# Side-chain changes in a nanobody against ribosomal protein uL29

The target is bacterial uL29, a protein of the large ribosomal subunit. The site is a helical surface where aromatic and aliphatic side chains sit among charged ones.

Target sequence: MRRWPVKANELRNQDVEQLRKQIDDYYQELFNLRFQKVTGKLTNTARPRIVRGEIARIKTILRERELDETVG

Starting nanobody (VHH): EVQLLESGGGEVQPGGSLRLSCAASGFTFSTYTMSWYRQAPGKQREWVSTINSRGFIFYAESVKGRFTISRDNAKNTLYLQMSSLRAEDTAVYYCAKWTDDDDATDVNEAVDYWGQGTLVTVKP

This is the structural model for those sequences.
Amino acid sequence: MRRWPVKANELRNQDVEQLRKQIDDYYQELFNLRFQKVTGKLTNTARPRIVRGEIARIKTILRERELDETVG
Amino acid sequence: EVQLLESGGGEVQPGGSLRLSCAASGFTFSTYTMSWYRQAPGKQREWVSTINSRGFIFYAESVKGRFTISRDNAKNTLYLQMSSLRAEDTAVYYCAKWTDDDDATDVNEAVDYWGQGTLVTVKP
């Protein structure tokens, strides 16, 4: 197993922070879309499924990064 | 079994303040969207405010700037801080747990469980 240099660990941490920000933004969008649906204002009925798919992809990447950090 | 128990209702003068509480049990409170609704005598139940598990909040237009919803996940408690109260705010206020299903197309259909309600009376 290769040891990462200090700079590679810093880049991995930045990527994780960016992914966490992106997933929070998607969760906010998903809640907004749910609210639009229950109030009868949702026009893009495909968007919730797309957003759920993106959240799932980000969760997988974050889990993979977590395992890399702990197995090292 | 899911239980939602509201408290903090009472009689208040116009311009006054009240804080409502909803003690929740029987489910993992921190993971669910929670809401307040109200029903004035002879009227349909109306949505007031919603807070989800991540802290995102919506308010009905009629209460924006006057009401603040919050939650304390450690105490399994939902709150509604009401200020600048008006006669039209007189109602029974209900705590509500939303389902985690997003199939609902009506704000009342989103509700999984209702509390018993607490009466708020704003004097004329």

Numbering is sequential along each chain and follows no antibody scheme. Every structure and binding outcome here is predicted from a model, and none is measured.

At the start, the binder's CDR2 covers target Y27, Q28, F31, N32 and F35 and forms a salt bridge to target D24. Framework W47 also rests on target F35, while CDR3 engages target R34, K37, V38 and R52. Each mutant changes the binder and is compared with the reference, meaning the best design so far.

## A104→G

A104 in CDR3 only grazes target K37 and V38. It would seem that A104→G leaves predicted affinity far lower. The mutant has no reliable pose from which to read contacts. Glycine removes a methyl group and frees the backbone, which may unsettle the loop.

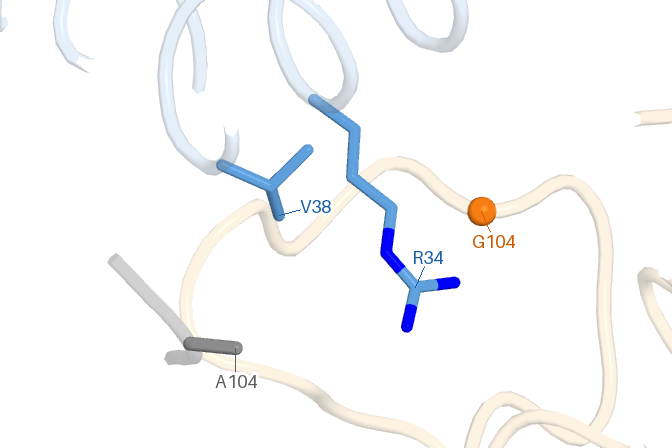
A104→G overlaid on the reference pose near target R34 and V38, with the old side chain gray, the new one orange and target residues blue. Throughout, dashed lines are the polar contacts of just the one model drawn; a bond that most other predictions lack is treated as absent in the text.

## D103→S/D106→S

In CDR3, D103 brushes target K37 and D106 brushes target V38. If both become serine, the binder is predicted to bind better, and this mutant becomes the reference.

The serines make the same faint contacts, so contacts don't explain the gain. Removing charge from a very acidic loop may ease internal repulsion or the cost of shedding water, but neither change can be credited alone.

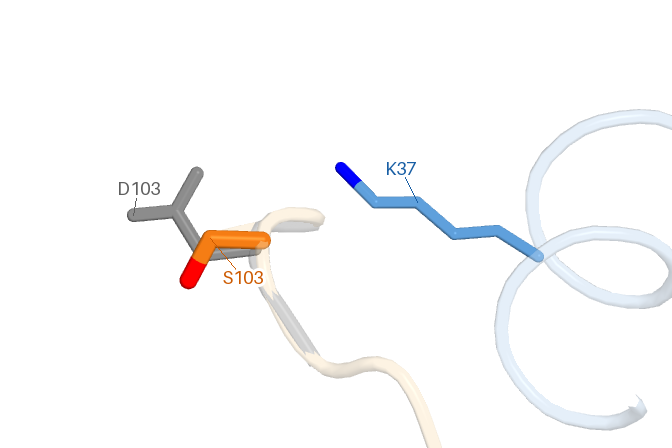
D103→S beside target K37.

## S106→I

The new S106 in CDR3 lies at the edge of target V38. With S106→I, modelled binding comes out far weaker than for the reference. No dependable pose emerges. Although a nearby valine looks like a good partner for isoleucine, this loop position may lack room for a branched hydrophobe.

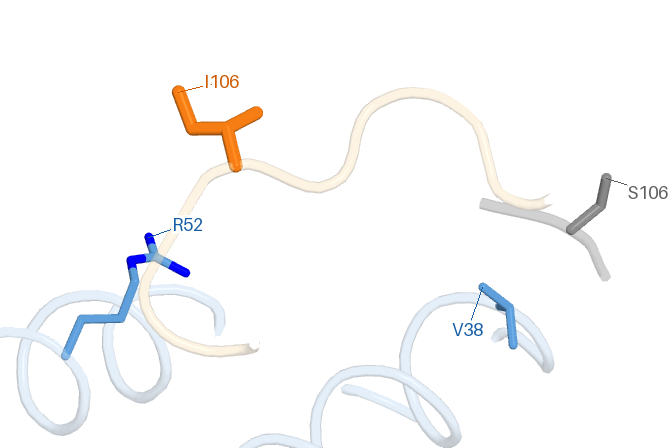
S106→I overlaid on the reference pose, with target V38 and R52.

## W98→Q

W98 in CDR3 lies against target R34. W98→Q appears to leave predicted affinity much lower, and the binder can no longer be placed with confidence. An indole offers arginine a broad, flat surface, which glutamine probably cannot replace.

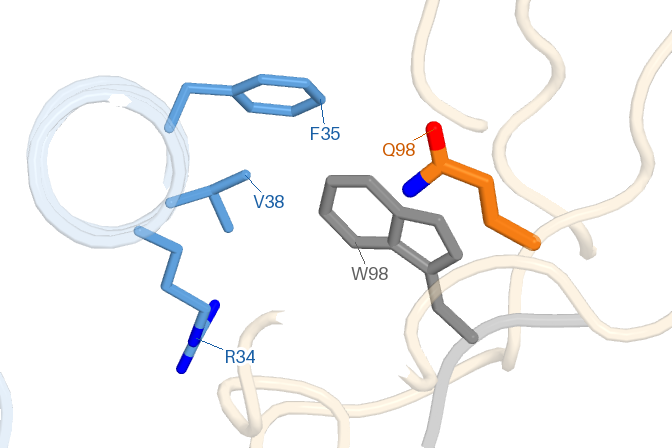
W98→Q with target R34, F35 and V38.

## V107→N

V107 in CDR3 packs against target V38, and their backbones share a hydrogen bond. If V107→N is made, the binder is expected to bind far worse. The resulting pose is uncertain, but a polar amide is plausibly a poor partner for the target's nonpolar valine.

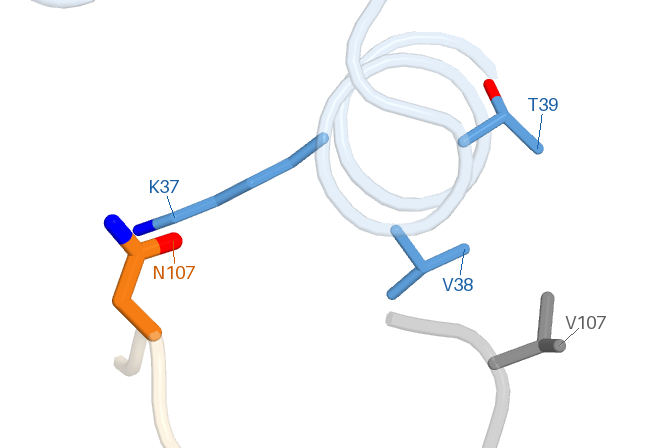
V107→N overlaid on the reference pose, with target K37, V38 and T39.

## V107→W

The same valine, with its packing and backbone bond to target V38, now becomes tryptophan. Computed binding comes out weaker than for the reference.

W107 reaches target F35, V38 and T39, but the backbone hydrogen bond is gone. The large ring may push the two backbones apart, costing more than the wider packing returns.

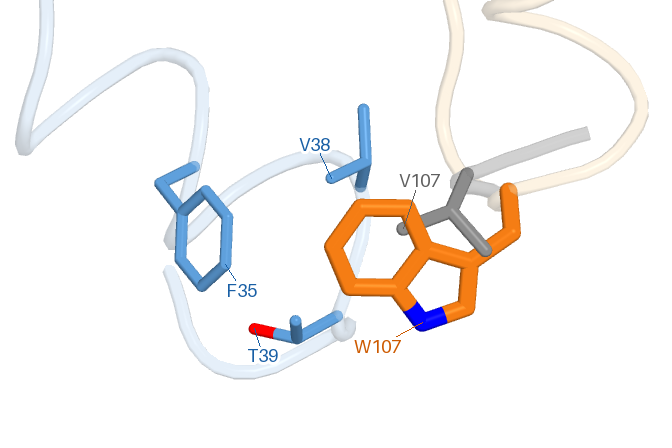
V107→W with target F35, V38 and T39.

## R54→G

R54 in CDR2 forms a salt bridge with target D24 and leans on target Y27. It would seem that R54→G lowers predicted affinity. Glycine keeps no consistent contact with the target, so losing both the charge pair and the packing is the likely cause.

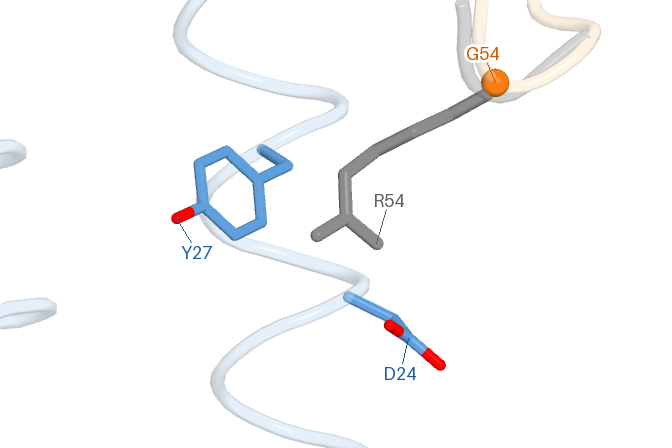
R54→G with target D24 and Y27.

## A104→Q

A104, in light contact with target K37 and V38, now gets a longer, polar side chain. With this change, the binder is predicted to bind far worse, and no trustworthy pose is found. Since glycine also fares badly, CDR3 may need a residue here that is small without being too flexible.

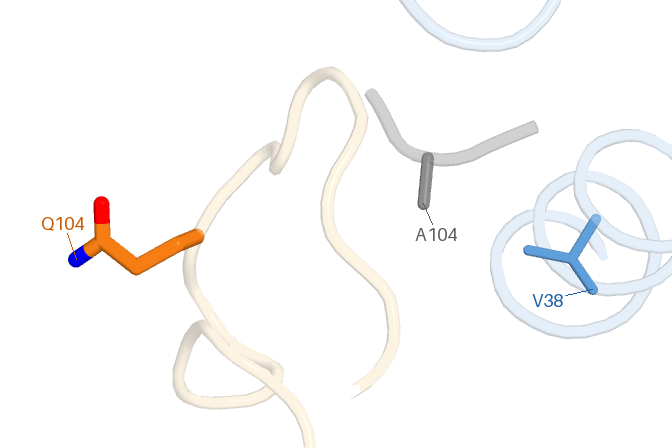
A104→Q overlaid on the reference pose near target V38.

## T33→I

T33 in CDR1 just reaches target F31 and R34. With T33→I, modelled binding comes out about equal to the reference, so threonine stays.

I33 packs against both target residues, and binder W98 gains contact with target V38. The added packing brings no net benefit, and the contacts don't show why.

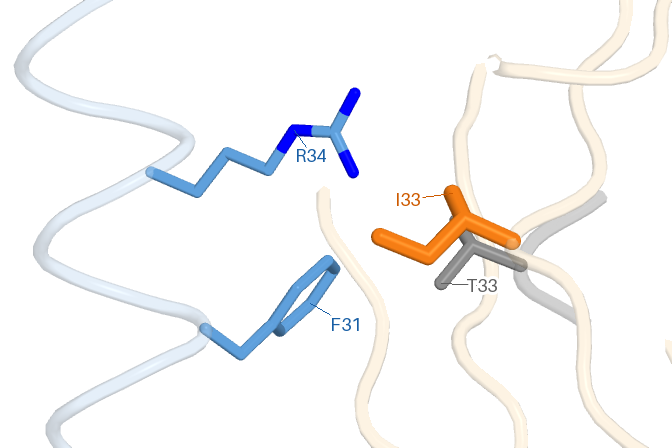
T33→I with target F31 and R34.

## I57→M

I57 in CDR2 makes only glancing contact with target F31. I57→M seems to leave predicted affinity lower. Methionine has no lasting contact with the target. So little is lost directly that the branched isoleucine may matter mainly for bracing CDR2.

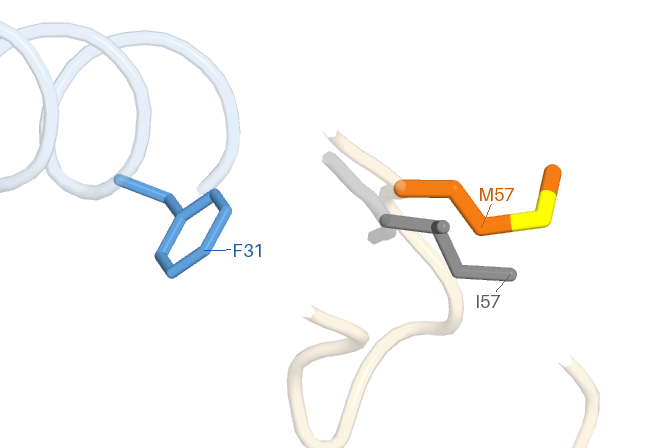
I57→M near target F31.

## F58→N/D101→F

F58 in CDR2 covers target F31, N32 and F35, while D101 in CDR3 has a backbone hydrogen bond to target R34. If F58→N/D101→F is made, binding is expected to be far worse.

The model gives no convincing pose. Asparagine may suit the aromatic patch poorly, and phenylalanine may distort CDR3, but the effects cannot be separated.

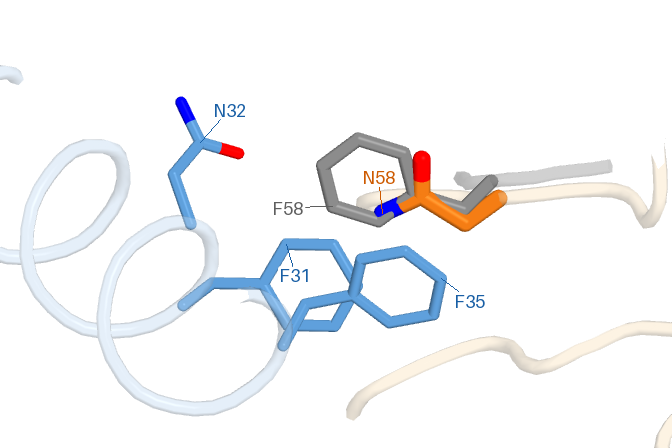
F58→N with target F31, N32 and F35.

## V107→L

V107, still packed against and backbone-bonded to target V38, becomes leucine. Predicted binding comes out stronger than for the reference, and L107 is carried forward.

Leucine keeps both interactions and adds packing on target T39. It seems to offer the nonpolar surface that asparagine lacks and more reach than valine, without the bulk that may cost tryptophan the backbone bond.

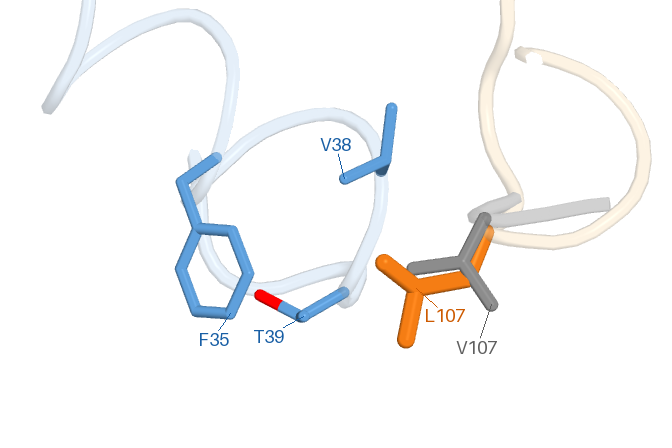
V107→L with target F35, V38 and T39.

## I57→M alongside L107

In the new reference, I57 of CDR2 still only skims target F31. It would seem that I57→M again leaves predicted affinity lower.

This time methionine keeps the faint contact, and binder L107 gains packing on target F35. Neither explains the drop, which again suggests a structural role for isoleucine.

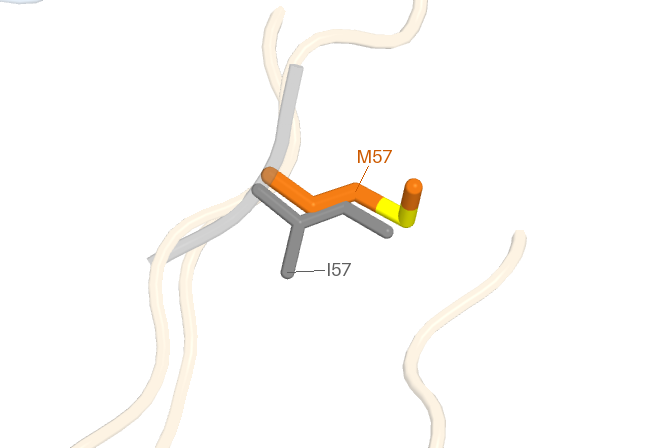
I57→M, with no target residue close enough to be drawn.

## N52→I

Binder N52 in CDR2 rests against target F31. If it becomes isoleucine, the binder is predicted to bind far worse.

I52 still meets target F31, and binder T33 and W98 now pack there too, but binder F56 loses its packing on target Y27 and F31. The branched side chain probably rearranges this cluster at the expense of more useful contacts.

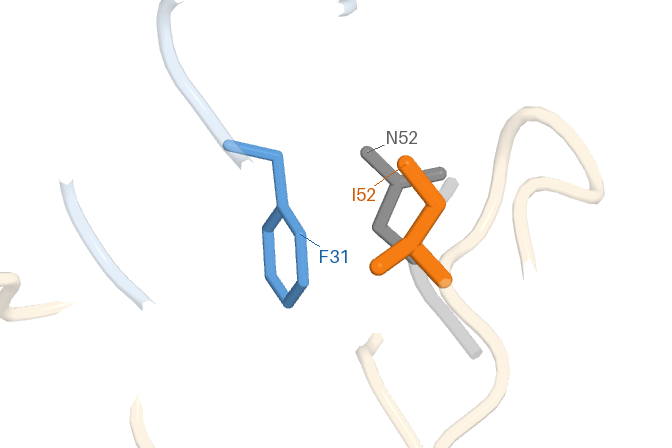
N52→I beside target F31.

## S106→Y

S106 in CDR3 has marginal contact with target V38. With S106→Y, computed binding comes out much weaker than for the reference, and the pose is unreliable. Together with the results for isoleucine and aspartate, this suggests a preference for a small, polar residue.

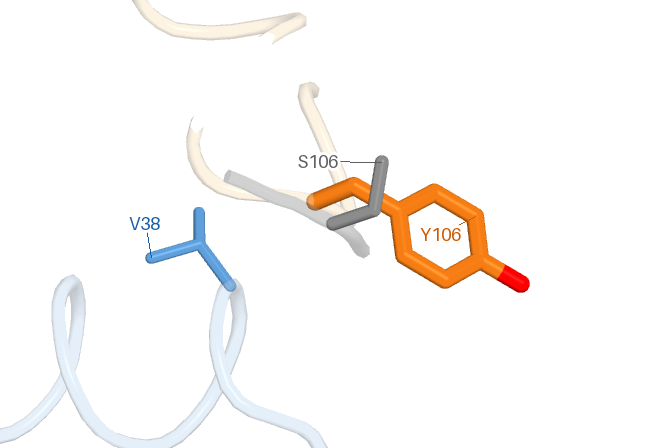
S106→Y overlaid on the reference pose near target V38.

## A104→Y

A104 in CDR3 sits just within reach of target K37 and V38. A104→Y appears to leave predicted affinity far lower, with no credible pose. Smaller, polar and aromatic replacements all fare badly, so alanine probably supports the loop's shape.

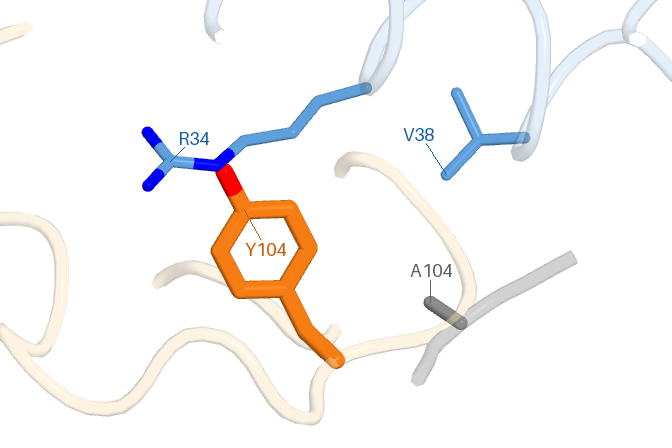
A104→Y overlaid on the reference pose, with target R34 and V38.

## F56→L/F58→V

In CDR2, F56 lies on target Y27, Q28 and F31, and F58 on target F31, N32 and F35. If both changes are made, the binder is expected to bind about equally well, so the reference stands.

L56 loses target Y27, V58 loses target N32, and binder T50 comes off target F31. Meanwhile, binder W98 and L107 gain packing on target F35. These shifts may cancel, though the contribution of each change is unknown.

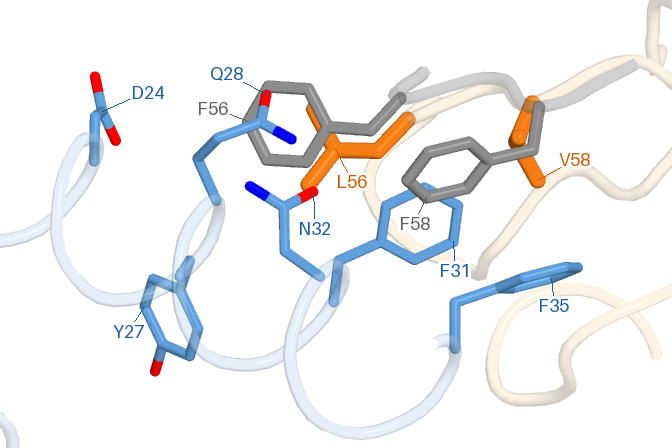
F56→L/F58→V with target D24, Y27, Q28, F31, N32 and F35.

## F58→L

F58, spanning target F31, N32 and F35, now changes alone. With F58→L, predicted binding comes out stronger than for the reference, and the change is kept.

Leucine gives up target N32 but holds F31 and F35, while binder L107 gains packing on target F35. A smaller hydrophobe may let CDR2 and CDR3 close more snugly around that ring.

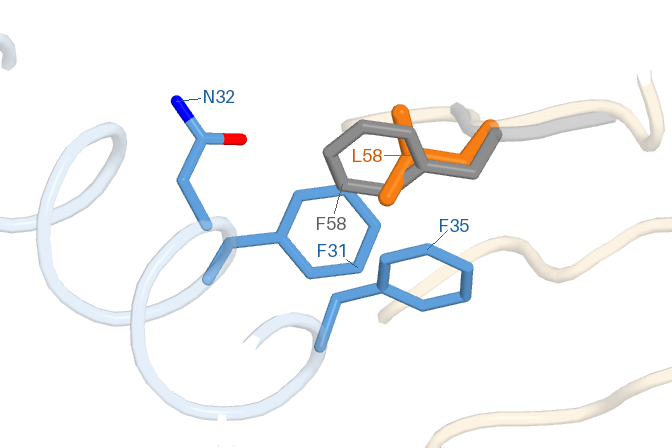
F58→L with target F31, N32 and F35.

## The final design

The best design carries F58→L/D103→S/D106→S/V107→L. It is predicted to bind far better than the starting nanobody, with moderate confidence in the modelled interface.

Final sequence: EVQLLESGGGEVQPGGSLRLSCAASGFTFSTYTMSWYRQAPGKQREWVSTINSRGFILYAESVKGRFTISRDNAKNTLYLQMSSLRAEDTAVYYCAKWTDDDSATSLNEAVDYWGQGTLVTVKP

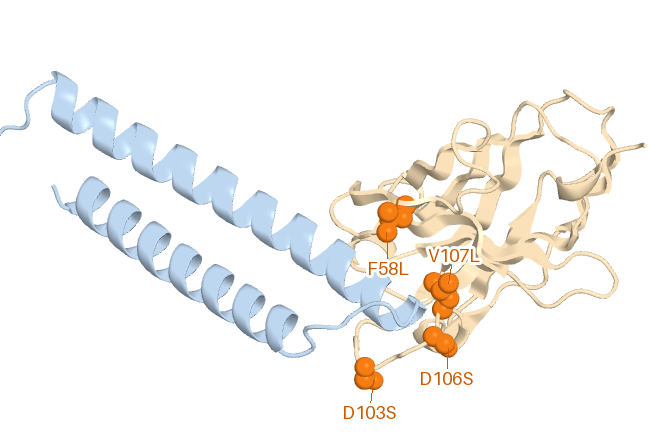
The final complex, with the target pale blue, the binder pale orange and side chains that differ from the start as orange spheres.

## What this target wants from a binder

The predictions favor well-fitted hydrophobic cover over target F31, F35 and V38. Leucine suits binder positions 58 and 107, with the backbone hydrogen bond from 107 to target V38 intact. Binder W47, T50, N52 and F56 complete the packing on the aromatic patch.

Around that patch, the favored design pairs binder R54 with target D24 and binder D102 with target R52. Target R34 is held by the ring of binder W98 and by backbone hydrogen bonds with binder T99 and D101.

Positions with little direct contact matter too. The predictions favor isoleucine at binder 57, alanine at 104, and serines at 103 and 106, which are assessed only as a pair. They disfavor bulky hydrophobes at 106, asparagine or tryptophan at 107, isoleucine at 52, and removal of the R54 side chain or the W98 ring. Extra packing is best avoided where it displaces an existing hydrogen bond or the aromatic contacts of binder F56.